Target, an acyl-CoA thioesterase from Alphaproteobacteria: MLTNTRVIRVQWGDCDPAGIVFYPRYFEWFDACSILLFEKATGMTKIRMLEKYHGAGLALLEARATFKVASQYGDDIEIETRVSEFRRSSFFMHHRVMKGDVLALEGFETRVWTTRDANDNNRMRSAPIPPEVRAGFDRA
Starting binder, a minibinder: GKVSISIRSSSSSDNSLTIYQRRELDEDGYLTDSSTVEITLSKSASSSIDFSRERVERWAEYFEERGYEPVEDSLEDVFAN
Every structure and every outcome described here comes from a model's prediction; none has been measured in an experiment.

The first variant carries two mutations in one binder loop, Y30T and L31R. Together they are predicted to diminish binding. In the starting design, Y30 hydrogen-bonds to the target's D117 and lies against D117, R123 and R125, while L31 covers A59 and M124 and shares a backbone hydrogen bond with M124. The model no longer places either new residue with confidence, so the replacement contacts can't be read. A likely reason is that threonine is too small to replace the tyrosine ring and arginine puts a charge where a greasy side chain sat, though the pair can't be split. The starting design remains the parent sequence.

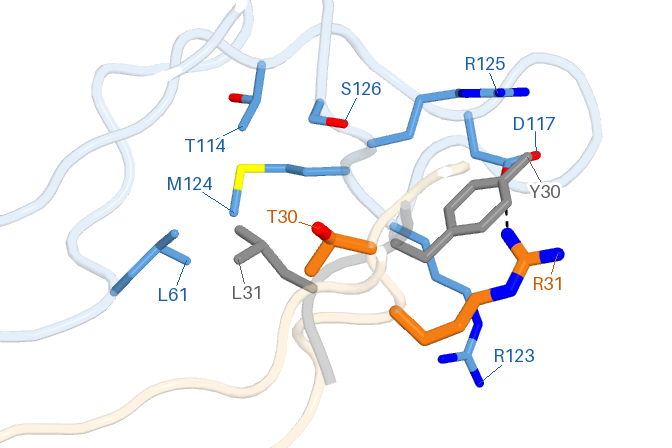
Close-up of Y30T and L31R, with the old side chains in gray, the new ones in orange and target residues including D117, R123 and M124 in blue. The close-ups each come from a single predicted structure, whose polar contacts are dashed; the discussion ignores those that don't recur across predictions.

The next variant combines Y20T, in the binder's second strand, with F63Y, in its first helix. Computed binding goes up, and both mutations are carried into the new parent sequence. Y20 lies over the target's E62 and R64; T20 keeps only E62. At position 63, the tyrosine rests on P24 just as the phenylalanine did. A salt bridge between the binder's R66 and the target's E28 also disappears. On paper, then, the interface loses contacts while the prediction improves, and the contacts don't explain why. Nor does this variant show which mutation helps.

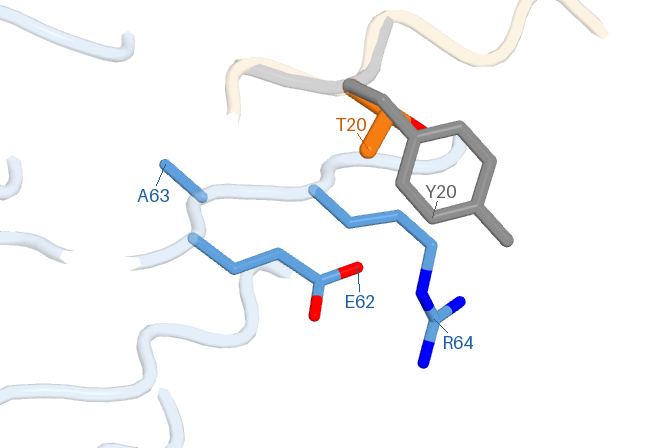
Close-up of Y20T beside the target's E62, A63 and R64.

L17F changes a residue near the start of the same binder strand. Predicted affinity holds about level, so L17 stays. The leucine packs against the target's Y23 and F67, and its backbone pairs with that of F67. Phenylalanine does all of this too. The probable reason for the tie is that one hydrophobic side chain replaces another on an aromatic patch, with the backbone pairing intact.

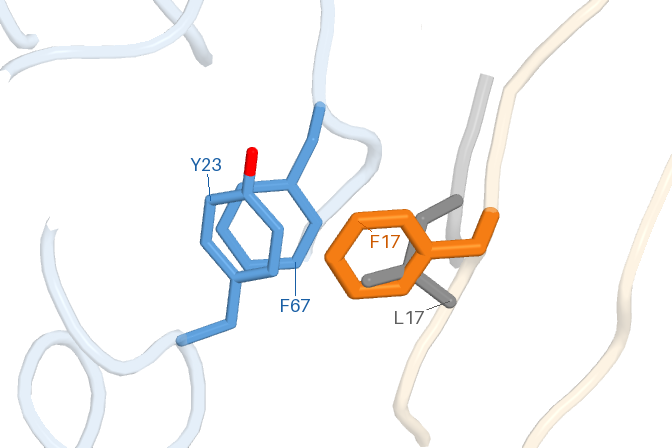
Close-up of L17F beside the target's Y23 and F67.

L25A trims a leucine near the end of that strand. Computed binding goes down, and the parent sequence is unchanged. L25 sits on the target's L61, and alanine makes no lasting contact there. The loss spreads: L31 lets go of A59 and M124, and W59 of P24, while a new contact from I19 to Y23 and a new hydrogen bond from Y30 to R125 don't make up for it in the prediction. Alanine is probably just too small to cover L61.

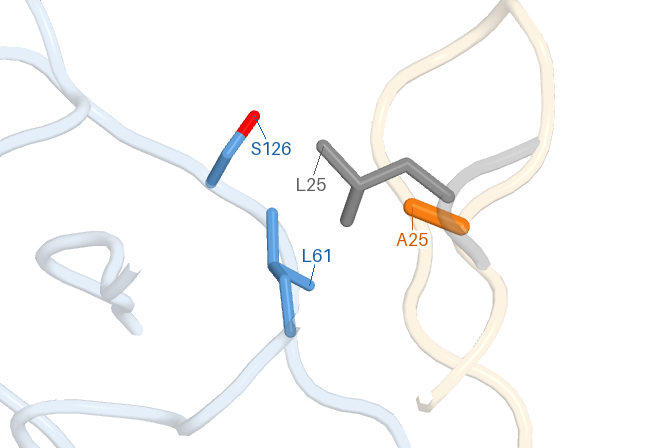
Close-up of L25A beside the target's L61 and S126.

I19V, in the middle of the strand, is paired with R58P, in the first helix. Computed binding falls by a large margin, and neither mutation is kept. In the parent, I19 packs on the target's F27 and F67 and pairs through its backbone with A65, while R58 lies against P17. Neither new residue is placed with confidence. Proline commonly disrupts helices, which makes R58P the more obvious suspect, but that is an inference: I19V is never tested alone.

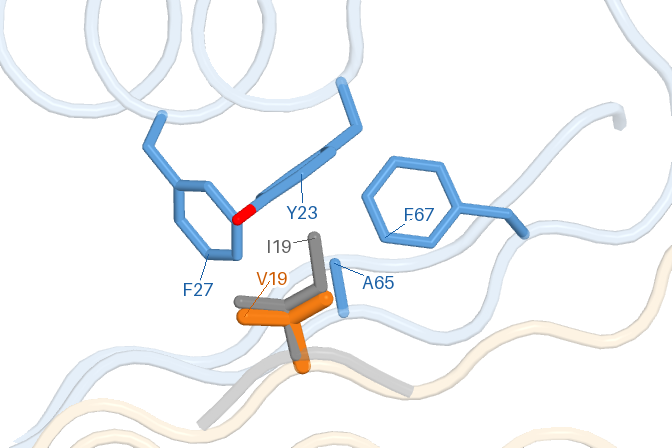
Close-up of I19V beside the target's Y23, F27, A65 and F67.

L31Q returns to the loop leucine, this time by itself. It is predicted to diminish binding, and L31 stays. The leucine's firm packing on the target's A59 and M124 shrinks to a marginal touch, and the backbone hydrogen bond with M124 is no longer seen. Glutamine is similar in length but polar, so it probably gains little from lying against alanine and methionine. This variant, unlike the earlier pair, ties a loss to position 31 alone.

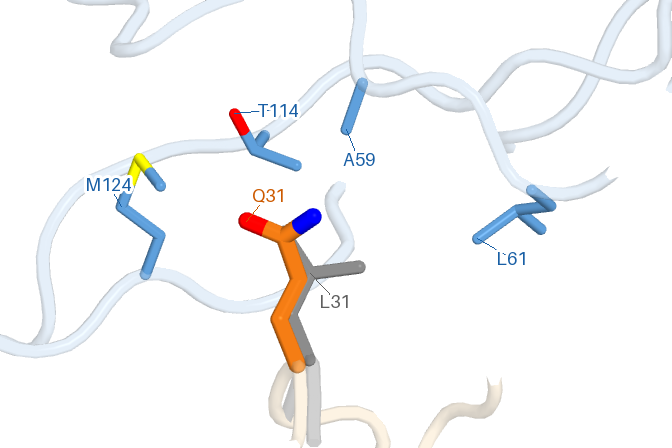
Close-up of L31Q beside the target's A59, L61, T114 and M124.

Q21E and R23Q alter two strand residues at once. Predicted affinity falls, and the parent sequence stands. Both positions hold the target through their backbones, Q21 to A63 and R23 to L61, and both of those hydrogen bonds survive. E21 even gains packing on F27. The contacts therefore don't account for the drop. The two changes do make the binder more negative overall, but whether that matters here, or which mutation costs more, remains open.

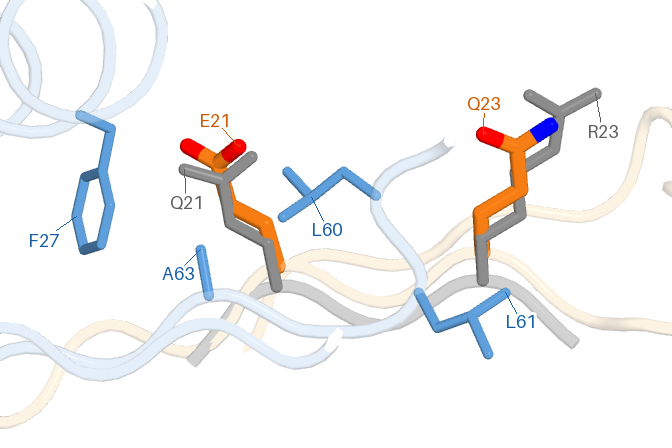
Close-up of Q21E and R23Q beside the target's F27, L60, L61 and A63.

Y62W swaps one aromatic residue for another in the first helix. Computed binding stays about where it was, and Y62 is retained. The tyrosine packs on the target's F22 and P24 and hydrogen-bonds to E28. Tryptophan keeps the packing but gives up the hydrogen bond. Its larger ring may compensate for that loss, which would suggest that aromatic cover matters more at this position than the bond to E28.

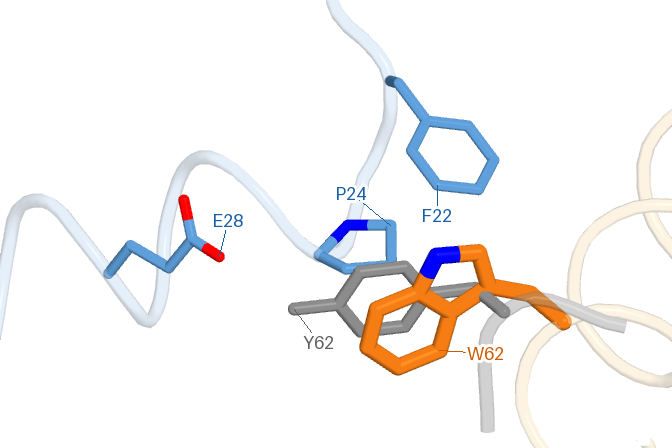
Close-up of Y62W beside the target's F22, P24 and E28.

L17I and L25F change two strand leucines together. The pair is predicted to diminish binding, and both leucines stay. I17 reproduces every contact of L17, with Y23 and F67 of the target and with the backbone of F67. F25 still packs on L61 and also reaches V112 and S126. Nearby, though, G29 loses its backbone hydrogen bond with S126 and L31 loses A59, while Y30 gains a hydrogen bond to R125. The bulk of phenylalanine may be what disturbs the neighbouring loop, but the pairing leaves L17I under some suspicion too.

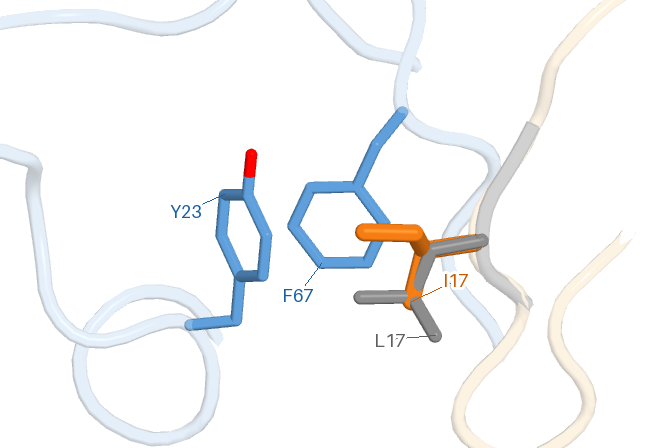
Close-up of L17I beside the target's Y23 and F67.

L17S and L25Q put polar residues at the same two positions. Computed binding goes down, and the parent sequence carries on. S17 keeps the backbone hydrogen bond with the target's F67 but no longer packs on Y23 or F67; Q25 still touches L61. Other contacts fade as well: T18 with R64, L31 with A59 and R58 with P17, against one gain, I19 with Y23. Serine is small and polar, a poor match for two aromatic rings, and that is the likeliest source of the loss, although L25Q may contribute.

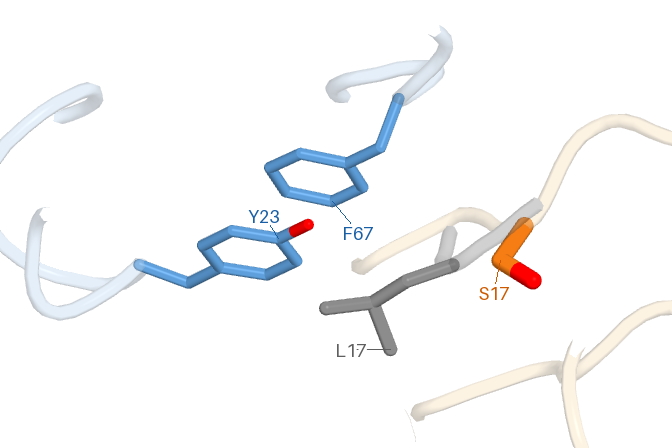
Close-up of L17S beside the target's Y23 and F67.

T20K revisits the position that changed from tyrosine to threonine. Predicted affinity falls, and T20 stays. This happens even though lysine keeps the packing on the target's E62 and adds a salt bridge to it. One plausible reading is that the new charge is largely redundant, because the binder's R22 already forms a salt bridge with E62. An extra ionic contact in the model is evidently no guarantee of a better prediction.

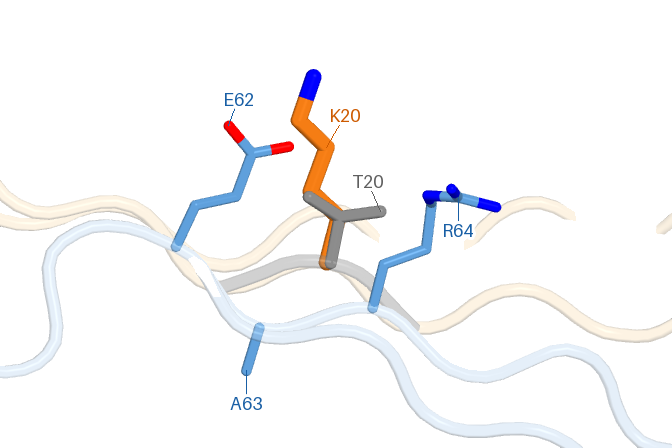
Close-up of T20K beside the target's E62, A63 and R64.

R23K and L25V are both mild substitutions in the strand. Together they cut computed binding sharply, and neither is adopted. In the parent, R23 pairs by backbone with the target's L61, and L25 packs on that same residue. The model has no trustworthy placement for K23 or V25, so there are no new contacts to compare. Valine is smaller than leucine and may cover L61 less well, but that alone hardly explains so large a fall, and the share due to R23K is unknown.

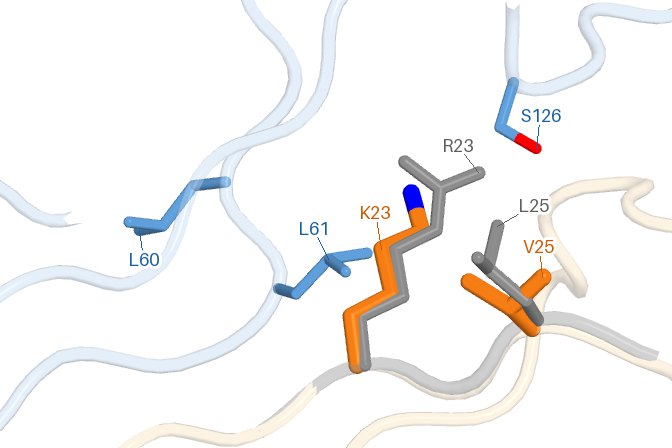
Close-up of R23K and L25V beside the target's L60, L61 and S126.

W59I replaces a large aromatic residue in the first helix with a smaller aliphatic one. It is predicted to boost binding by a large margin, and I59 enters the new parent sequence. W59 packs on the target's F22, Y23 and P24, and I59 packs on the same three. The list of contacts is thus no guide to the gain. Isoleucine may simply fit this hydrophobic spot with less crowding, but that is a guess from size. What the variant does show is that an aromatic ring isn't needed here.

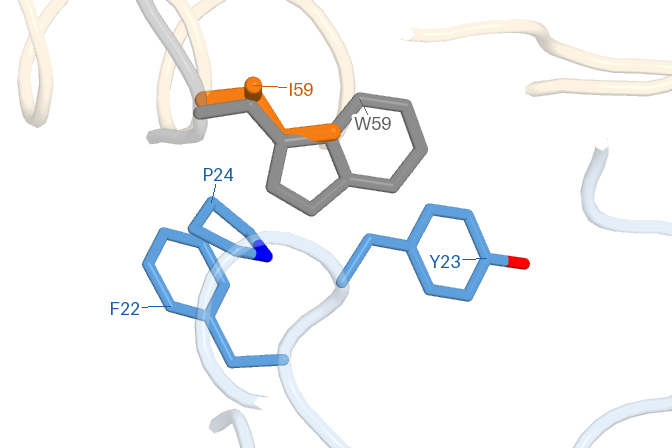
Close-up of W59I beside the target's F22, Y23 and P24.

Y63M tests the other helix position that has already changed. Computed binding goes down, and Y63 stays. The tyrosine rests on the target's P24, whereas methionine settles on nothing. Further away, D14 loses its salt bridge with K68 and L17 its packing on Y23, while T20 picks up contact with R64. Aromatic rings often pack well against proline, and a flexible methionine probably makes a weaker partner.

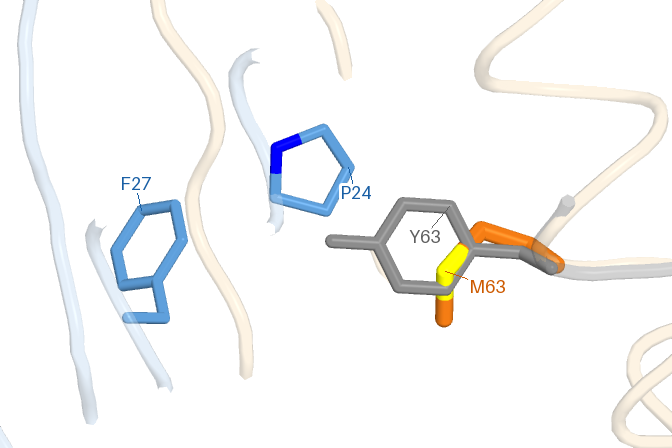
Close-up of Y63M beside the target's P24 and F27.

L17W, in the strand, comes with R55K, in the first helix. Computed binding shows no clear change, and the parent sequence is kept. W17 repeats the leucine's contacts with the target's Y23 and F67, including the backbone hydrogen bond. R55 forms a salt bridge with D16; K55 instead hydrogen-bonds to Y23 and packs on it. Position 17 seems to tolerate hydrophobic bulk, and the new lysine contacts may offset the lost salt bridge, though opposing effects could also be cancelling out.

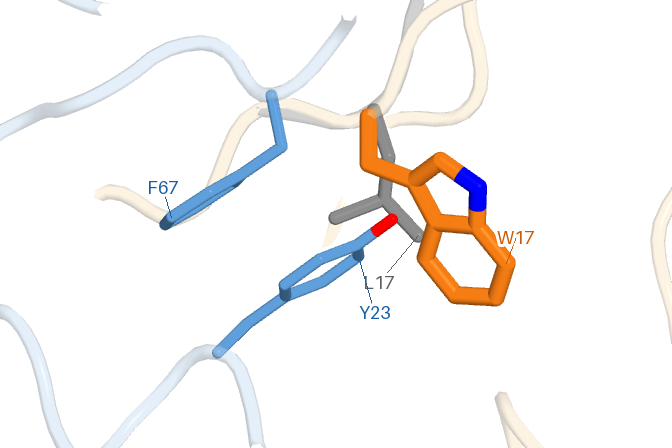
Close-up of L17W beside the target's Y23 and F67.

D50A removes a charge from a binder loop. Predicted affinity is essentially unmoved, and D50 remains. Neither the aspartate nor the alanine makes a lasting contact with the target, which fits the flat result. The one recorded difference is elsewhere, where I59 loses its packing on Y23, with no visible effect on the prediction.

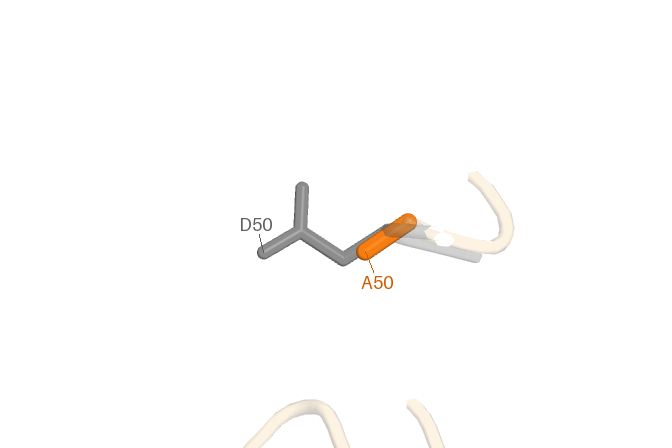
Close-up of D50A, where no target residue is close enough to be drawn.

L31I makes a subtle change at the loop leucine. Computed binding comes out about equal, so L31 is kept. In the current parent, L31 packs on the target's A59, T114 and M124 and pairs by backbone with M124. Isoleucine gives up A59 but keeps the rest. The two side chains are equally greasy and similar in size, which probably explains why the swap costs so little.

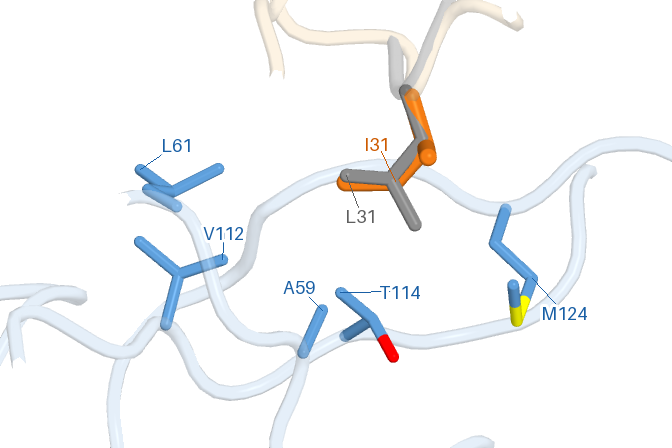
Close-up of L31I beside the target's A59, L61, V112, T114 and M124.

The best design overall is therefore the starting sequence with Y20T, F63Y and W59I, and its computed binding is far better than that of the start.

Final binder: GKVSISIRSSSSSDNSLTITQRRELDEDGYLTDSSTVEITLSKSASSSIDFSRERVERIAEYYEERGYEPVEDSLEDVFAN

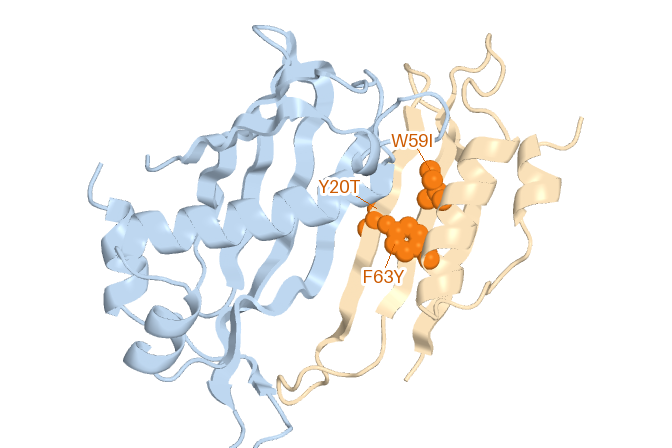
The whole final complex, with the target in pale blue, the binder in pale orange and the side chains that differ from the start as orange spheres.

What the predictions favor is a binder strand laid along the target's own strand, held by backbone hydrogen bonds from L17, I19, Q21 and R23 to F67, A65, A63 and L61. Within it, position 17 wants a hydrophobic side chain over Y23 and F67: leucine, phenylalanine and tryptophan come out alike, the last alongside R55K, while serine does worse in a pair. Position 25 is best left as leucine over L61. Alanine fails there alone, and phenylalanine, glutamine and valine all appear in losing pairs. At position 20, threonine is the safer choice near E62, since lysine loses despite its added salt bridge; its advantage over tyrosine was seen only together with F63Y.

In the loop that follows, position 31 needs an aliphatic side chain against T114 and M124. Leucine and isoleucine serve equally, and glutamine doesn't. Y30 is worth keeping for its contacts with D117, R123 and R125, though it was only tested alongside L31R.

On the helix, the surface formed by F22, Y23 and P24 favors isoleucine at 59, an aromatic residue at 62 and tyrosine rather than methionine at 63. Proline at 58 is best avoided, with the caveat that it was tried only with I19V. The broader lesson is to protect the hydrophobic contacts and the backbone pairing first, and not to judge a mutation by its number of contacts: the largest predicted gain leaves them unchanged, and an added salt bridge comes with a loss.